The binder covered a surface formed mainly by the β-strands of the double-stranded DNA deaminase immunity protein of *Burkholderia cenocepacia*. Aromatic and aliphatic side chains lay there among asparagines and a glutamine, with acidic residues in both the strands and the adjoining loops.

Target sequence: MYADDFDGEIEIDEVDSLVEFLSRRPAFDANNFVLTFEESGFPQLNIFAKNDIAVVYYMDIGENFVSKGNSASGGTEKFYENKLGGEVDLSKDCVVSKEQMIEAAKQFFATKQRPEQLTWSEL

Starting minibinder, 70 residues: GASSENQLPVARRYRGVPEDATDEDLRALFAKFVAENFPGYEVEREESESFSATRKGDVTVVRQVWLRKQ

The two are predicted to dock like this:
Amino acid sequence: MYADDFDGEIEIDEVDSLVEFLSRRPAFDANNFVLTFEESGFPQLNIFAKNDIAVVYYMDIGENFVSKGNSASGGTEKFYENKLGGEVDLSKDCVVSKEQMIEAAKQFFATKQRPEQLTWSEL
Amino acid sequence: GASSENQLPVARRYRGVPEDATDEDLRALFAKFVAENFPGYEVEREESESFSATRKGDVTVVRQVWLRKQ
Repeated sequence: MYADDFDGEIEIDEVDSLVEFLSRRPAFDANNFVLTFEESGFPQLNIFAKNDIAVVYYMDIGENFVSKGNSASGGTEKFYENKLGGEVDLSKDCVVSKEQMIEAAKQFFATKQRPEQLTWSEL
Repeated sequence: GASSENQLPVARRYRGVPEDATDEDLRALFAKFVAENFPGYEVEREESESFSATRKGDVTVVRQVWLRKQ
């Protein structure tokens, strides 16, 4: 599996390496992960992580989803796209825990399909 | 800022990109990809790129953009 974060691309062949990689926070106590198998970019997980929270996007041809959290309060949470900042404000309704994000990424690594361990909103 | 409700971040990896490829060349490749696979979306902004050297002096480029649903 190919994986990118703030520090560039690596190739991940084992689940323990995936979990270690997803724990990286190079700047702002944050990271942005892109996980793919194919050069086409599909299927793709795109993950924003900060502290112990995350927002997860899943994209395949004609199928676009974002994680759905348990928050009912509305508002936004700030995330970062790169080491220089690249600030993005994402809905708190999409925020999941770091642990939920890691389990979803592990299922994606194993199946190459949309993780079932998250609730999703279609885009 | 981007809204998660009507926007999505799309990244694509391009391998074997010549080291002398211009930003315009990469934009053209990505614009074609978006037009083919995300009808009804427009590119709102480009946020990040990463580069990795290849064995032949070519690079791997990862480009991420935010799309807005029309």

All structures were modelled, and every verdict on binding was a prediction drawn from the computed interface, not a measurement.

In the starting design, the binder's first strand laid Leu8 and Pro9 against a patch around target Tyr57, and the backbone of Ala11 hydrogen-bonded to target Gln44. Binder Arg13 and Arg15 paired with the target's acidic Asp4, Glu9 and Glu39. The binder's helix covered target Phe42, while its third strand presented Gln64 to a polar site and Trp66 to a largely hydrophobic one. This design served as the current lead until a variant surpassed it. All mutations refer to the binder.

The first trial combined p.Pro9Leu, p.Val10His and p.Ser50His and was predicted to be tolerated, without benefit. In the first strand, Pro9 had rested against target Asn46, Phe48 and Tyr57, whereas leucine retained only Tyr57, and both histidines merely grazed the target. The binder shifted, and its Arg13 lost a hydrogen bond to target Thr36. The starting design was retained.

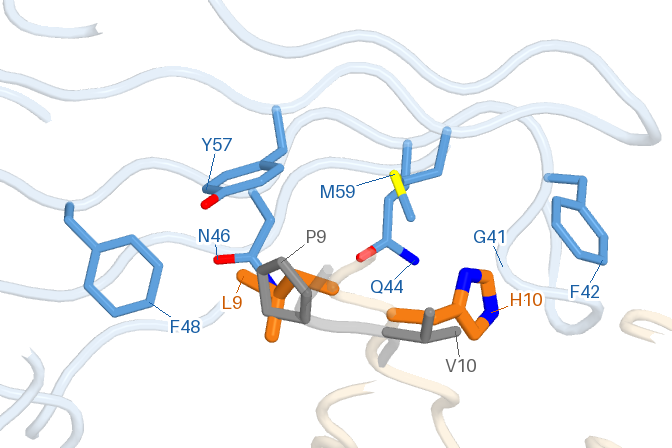
Mutations p.Pro9Leu and p.Val10His, with old side chains in gray, new ones in orange and target residues, including Phe42, Asn46, Phe48 and Tyr57, in blue. Throughout, dashed lines are the polar contacts of just the one model drawn; the text counts only contacts that most of the models share.

In the second trial, p.Phe33Tyr, p.Glu49Lys and p.Val61Ile left predicted binding essentially unchanged. Tyr33, in the helix, stayed against target Phe42 and added a hydrogen bond to the backbone of target Ser40. In the second strand, Lys49 replaced an unengaged glutamate, forming a salt bridge with target Asp4 and a hydrogen bond to the backbone of target Asn32. Position 61 made no lasting contact. Losses at binder Arg13 and Arg15 may have offset the gains, and the set was not adopted.

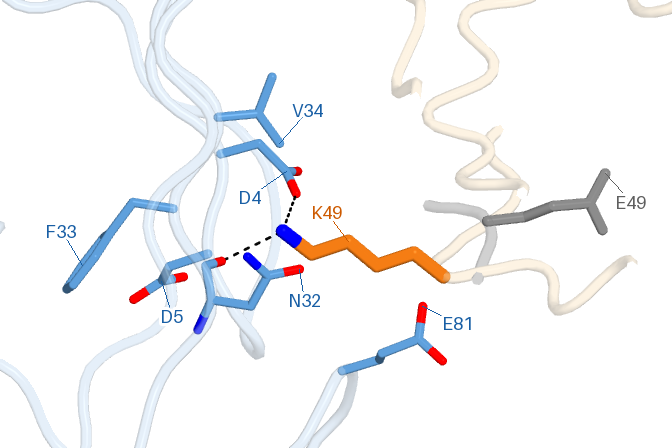
Mutation p.Glu49Lys beside target Asp4, Asp5, Asn32 and Val34.

The third trial, comprising p.Asn6Arg, p.Phe33Tyr and p.Trp66Ala, was predicted to be severely damaging and was discarded. The binder could no longer be placed reliably. Its Trp66 had lain against target Phe48, Tyr57, Val88 and Leu90 while hydrogen-bonding to target Glu81, a double role that alanine cannot fill. Since binder Asn6 had been unengaged and Tyr33 had just been tolerated, removal of the indole was the likeliest cause, although it was not isolated.

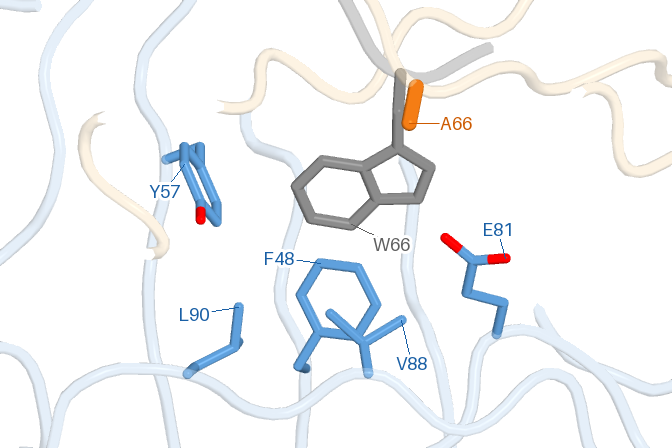
Mutation p.Trp66Ala with target Phe48, Tyr57, Glu81, Val88 and Leu90.

Tested alone in the fourth trial, p.Gln64Arg was predicted to be neutral. The glutamine had hydrogen-bonded to target Asn32, Asn46 and Glu81. Arginine kept the bond to Asn32 and exchanged the others for a salt bridge with target Asp4 and contact with target Val34. The trade appeared even, and the current lead stood.

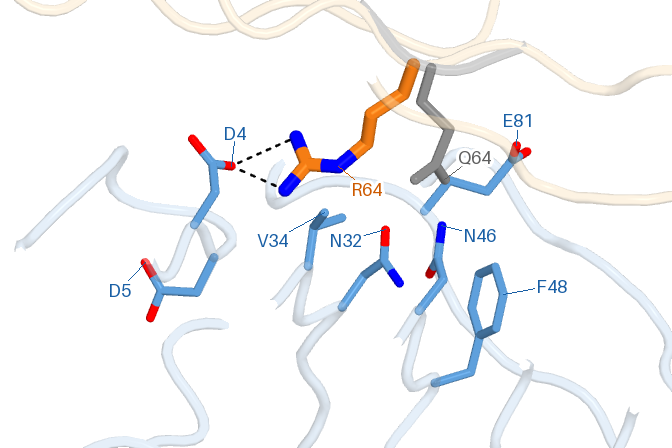
Mutation p.Gln64Arg among target Asp4, Asn32, Val34, Asn46 and Glu81.

The fifth trial brought together p.Phe33Tyr, p.Phe38Leu and p.Glu49Lys and was predicted to improve binding slightly. Tyr33 again reached the backbone of target Ser40, Leu38 preserved its loop's contact with target Phe42, and Lys49 hydrogen-bonded to target Asn32. Binder Phe51 also settled against target Asp7 and Gly8. Comparison with the second trial suggested a role for the smaller residue at position 38, but that trial had also altered position 61. All three mutations were carried forward.

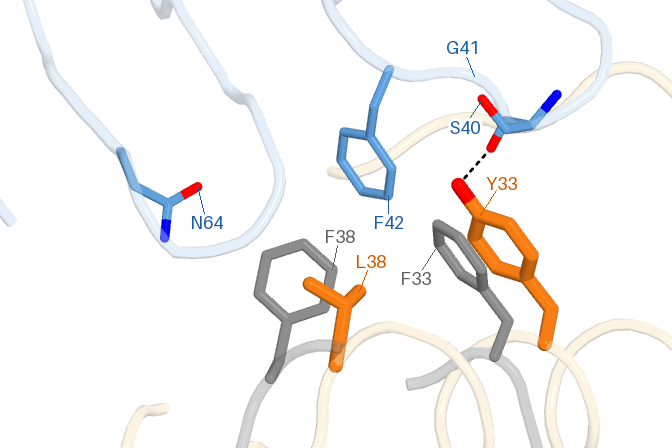
Mutations p.Phe33Tyr and p.Phe38Leu near target Ser40, Gly41, Phe42 and Asn64.

In the sixth trial, p.Asn37Asp was predicted to impair binding. This helix residue had only brushed target Phe42 and Ile61, and aspartate kept just the marginal contact with Ile61. Although binder Lys49 gained a salt bridge with target Asp4, Arg13 lost its own, together with its hydrogen bond to target Thr36. Added negative charge may have suited the acidic target poorly, and Asn37 was kept.

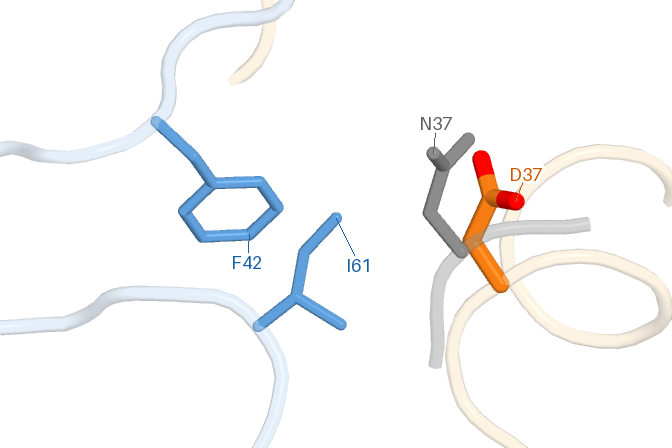
Mutation p.Asn37Asp with target Phe42 and Ile61.

The seventh trial, p.Tyr14Phe, was predicted to be slightly advantageous. Neither ring at this first-strand position engaged the target consistently, and the only other change was that binder Phe51 left target Asp7. The contacts did not explain the gain. Phe14 became part of the current lead.

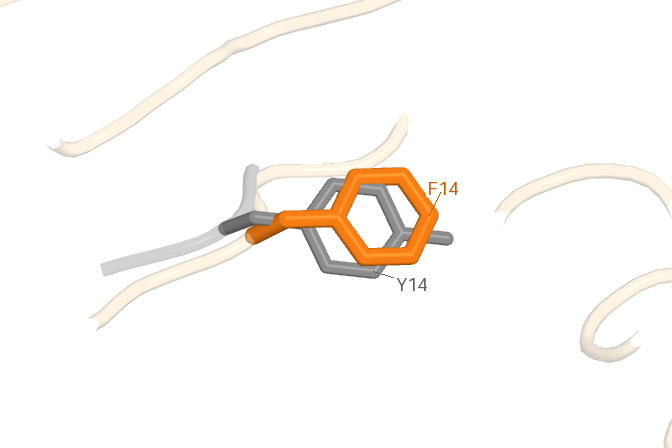
Mutation p.Tyr14Phe, with no target residue near enough to be drawn.

For p.Ser4Ile, the eighth trial, the prediction was impaired binding. Serine in the N-terminal loop had skimmed the target around Leu90 and Ser91, whereas isoleucine pressed against target Asp89 and Leu90, and the binder adopted a different pose. The local packing may have come at the expense of the wider fit, and the mutation was dropped.

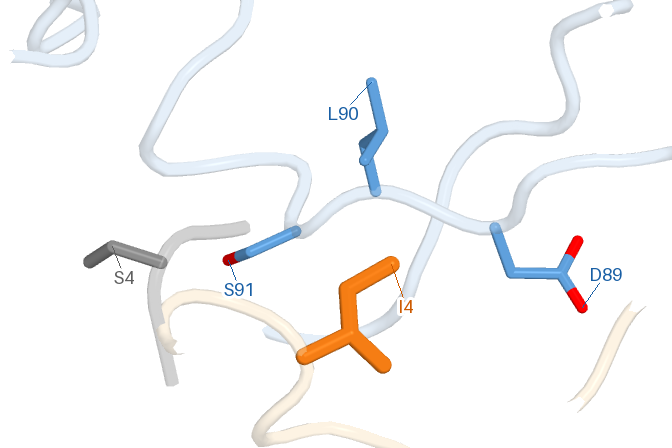
Mutation p.Ser4Ile near target Asp89, Leu90 and Ser91, with the old binder superimposed on the new pose.

The ninth trial introduced p.Arg12Gly, p.Asp23Glu and p.Val65Ile, which were predicted to be tolerated but brought no gain. Glycine removed the first-strand hydrogen bond from Arg12 to the backbone of target Glu39, while positions 23 and 65 remained unengaged. Binder Arg13 switched a salt bridge from target Asp4 to Glu39, and binder Ser3 found target Leu90 and Ser91, perhaps in compensation. The current lead was unchanged.

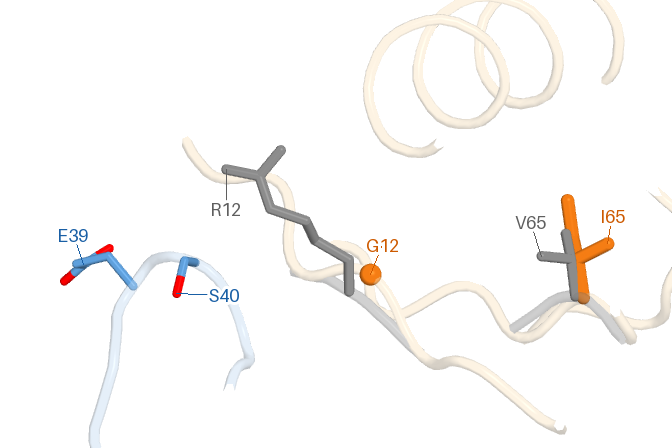
Mutations p.Arg12Gly and p.Val65Ile, shown with target Glu39 and Ser40.

In the tenth trial, p.Arg13His, p.Arg15Lys and p.Phe51Ile were predicted to impair binding greatly. No dependable pose emerged, and the set was rejected. Arg13 had formed salt bridges with target Asp4 and Glu9, Arg15 had done so with target Glu9 and Glu39, and Phe51 had leaned on target Asp5. Histidine is shorter than arginine and mostly uncharged, and lysine lacks its broad hydrogen-bonding head. Disruption of this charged network was thus plausible, though inseparable from the loss of Phe51.

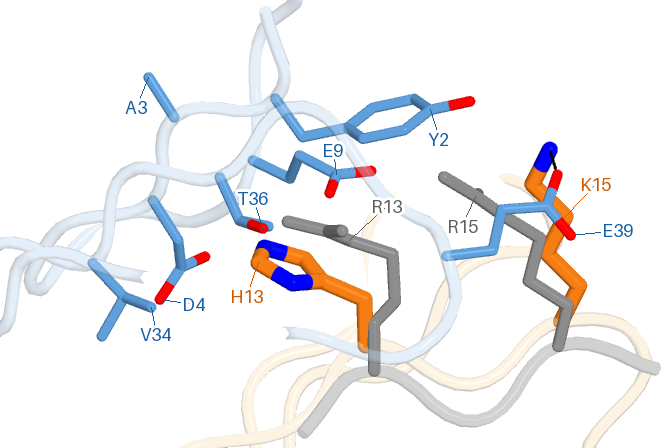
Mutations p.Arg13His and p.Arg15Lys with target Tyr2, Asp4, Glu9, Thr36 and Glu39.

The eleventh trial, with p.Pro9Leu, p.Ala11Gln and p.Tyr33His, was predicted to be highly damaging. The binder's placement became uncertain, and none of the mutations was kept. Ala11 had sat against target Val34 with its backbone bonded to target Gln44, an arrangement that may leave little room for glutamine. Leu9 had been tolerated in an earlier background, but could still have contributed here, as could the replacement of Tyr33 over target Ser40 and Phe42.

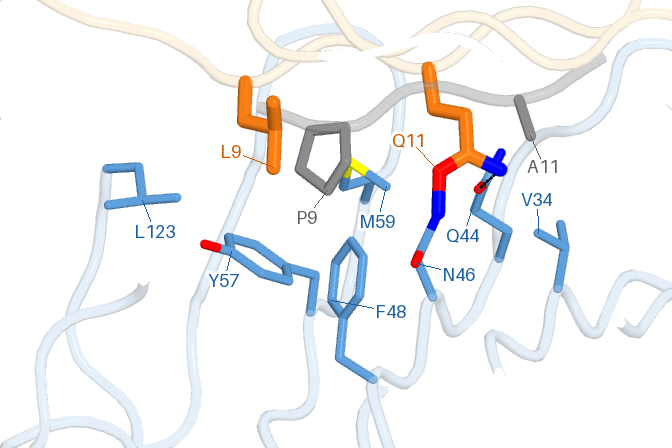
Mutations p.Ala11Gln and p.Pro9Leu with target Val34, Gln44, Asn46, Phe48 and Tyr57.

Together, p.Val43Ala, p.Gln64Asn and p.Val65Ile were predicted to improve binding in the twelfth trial. Binder Asn64 kept the hydrogen bonds to target Asn32, Asn46 and Glu81, while positions 43 and 65 made no stable contact. Elsewhere, binder Arg12 gained a bond to the backbone of target Ser40, and Tyr33 and Lys49 gave up some contact. A shorter amide might hold the same partners with less loss of flexibility, although the other mutations could have acted through the binder's own sheet. All three entered the current lead.

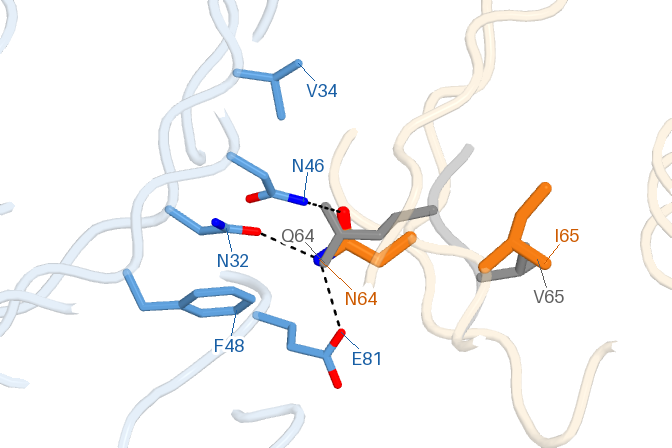
Mutations p.Gln64Asn and p.Val65Ile near target Asn32, Asn46 and Glu81.

The thirteenth trial tested p.Pro9Phe alone, and it was predicted to be severely damaging. Proline had fitted against target Phe48, Tyr57 and Met59, with its backbone hydrogen-bonded to target Asn46. With phenylalanine there was no reliable pose, suggesting that a large rigid ring could not fit this hydrophobic site, or that proline's backbone constraint mattered. Pro9 was retained.

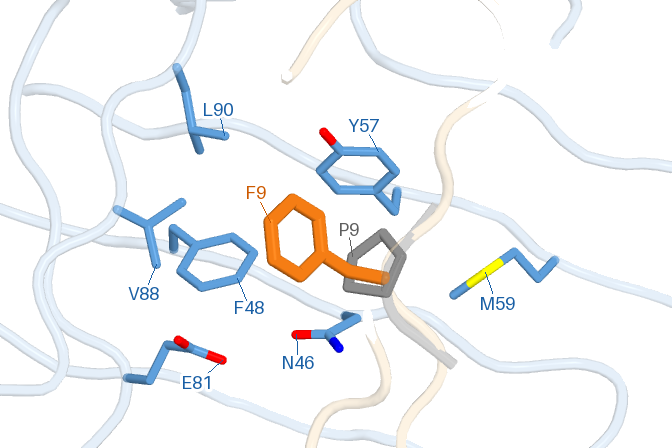
Mutation p.Pro9Phe among target Asn46, Phe48, Tyr57 and Met59.

In the fourteenth trial, p.Pro9Phe was joined by p.Lys49Arg and p.Trp66Leu, and binding was predicted to be greatly impaired. The complex again lacked a trustworthy arrangement. Lys49 had engaged target Asp4, Asp5, Asn32 and Val34, and Trp66 had supplied a hydrogen bond to target Glu81 that a leucine side chain cannot make. Because Phe9 alone had been so harmful, this rejected variant revealed little about the other mutations.

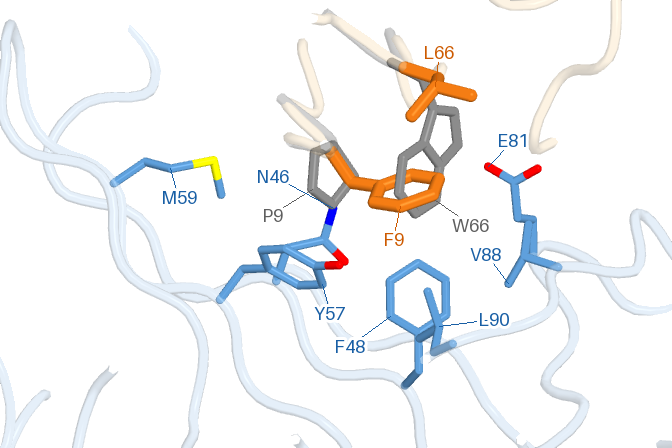
Mutations p.Pro9Phe and p.Trp66Leu with target Phe48, Tyr57, Glu81, Val88 and Leu90.

The fifteenth trial, p.Ala2Lys with p.Glu47Asn and p.Asn64Ile, was predicted to be damaging. Lys2 touched target Ser91 but lacked alanine's backbone bond to target Asp89. Asn47 removed a negative charge from beside target Glu81, along with the packing there, and Ile64 could not hydrogen-bond to the polar site. The pose shifted, and the lost bonds probably outweighed any relief of repulsion. The current lead was kept.

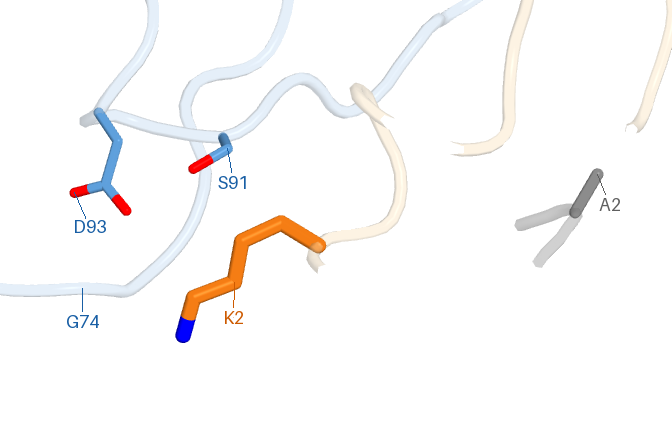
Mutation p.Ala2Lys near target Gly74, Ser91 and Asp93, with the old binder superimposed on the new pose.

In the sixteenth trial, p.Tyr33Phe, p.Lys49Ala and p.Asn64Gln were predicted to impair binding and were not adopted. Phe33 lay against target Phe42, but Ala49 lost lysine's packing and its bonds to the backbone of target Asp5 and Asn32. In the shifted pose, Gln64 only grazed target Glu81. Since glutamine had bonded well there earlier, its disengagement may have reflected the combined changes.

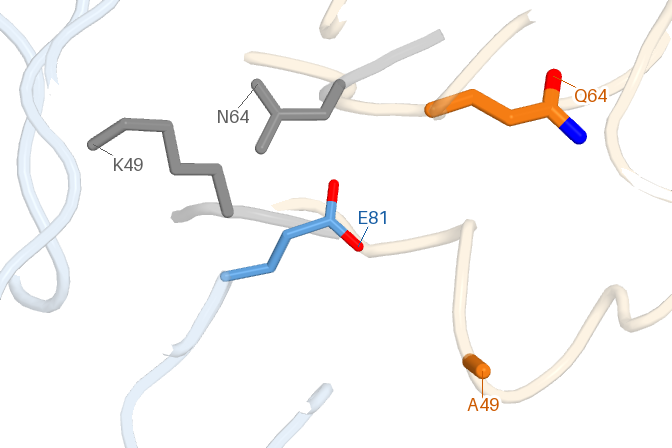
Mutations p.Lys49Ala and p.Asn64Gln beside target Glu81, with the old binder superimposed on the new pose.

The seventeenth trial combined p.Gly1His, p.Pro9Met and p.Ser48Tyr and was predicted to be strongly damaging. No convincing pose was found, and the variant was set aside. Gly1 had been peripheral, whereas the backbone of Ser48 had bonded to target Asn82. Disturbing the fit of Pro9 against target Phe48, Tyr57 and Met59 was a reasonable explanation, but leucine's earlier tolerance left room for a contribution from the bulky Tyr48.

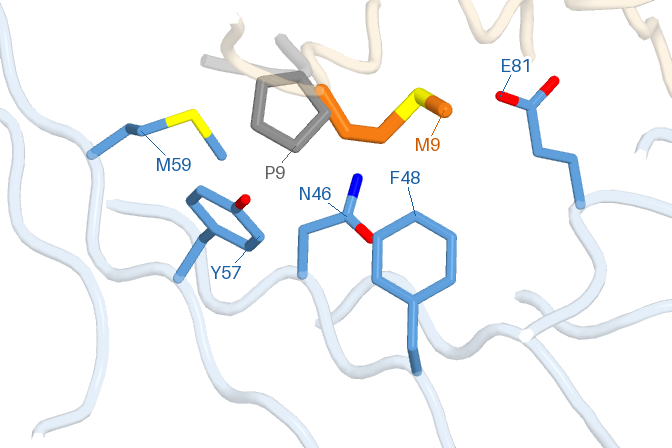
Mutation p.Pro9Met with target Asn46, Phe48, Tyr57 and Met59.

The best design overall was that of the twelfth trial, carrying p.Tyr14Phe, p.Phe33Tyr, p.Phe38Leu, p.Val43Ala, p.Glu49Lys, p.Gln64Asn and p.Val65Ile. It was predicted to bind far better than the starting design, and its interface was modelled with moderate confidence.

Final sequence: GASSENQLPVARRFRGVPEDATDEDLRALFAKYVAENLPGYEAEREESKSFSATRKGDVTVVRNIWLRKQ

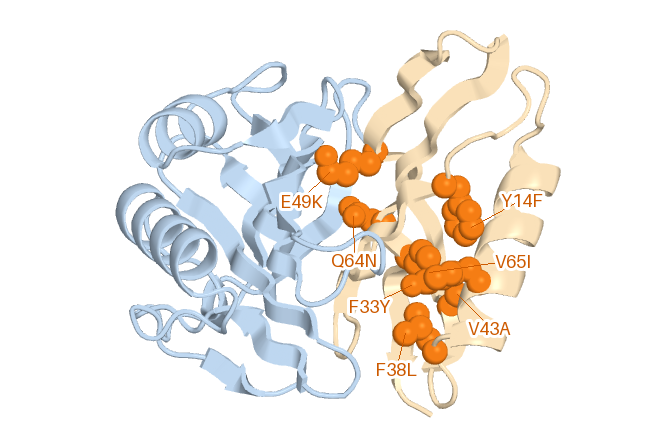
The whole final complex, with the target in pale blue, the binder in pale orange and side chains that differ from the start as orange spheres.

Taken together, the predictions favored a binder that met the target's hydrophobic patch around Phe48 with a compact proline at position 9 and a tryptophan at 66, and kept a small residue at 11. They favored arginines at binder positions 13 and 15 opposite target Asp4, Glu9 and Glu39, a lysine at 49 reaching target Asn32, and a short amide at 64 among target Asn32, Asn46 and Glu81. Binder Tyr33 and Leu38 suited the target loop around Phe42. Most of these preferences rested on combined mutations. The changes disfavored in isolation were phenylalanine at 9, aspartate at 37 and isoleucine at 4, while the combined trials also argued against removing the indole at 66, replacing the arginine pair or making position 64 nonpolar.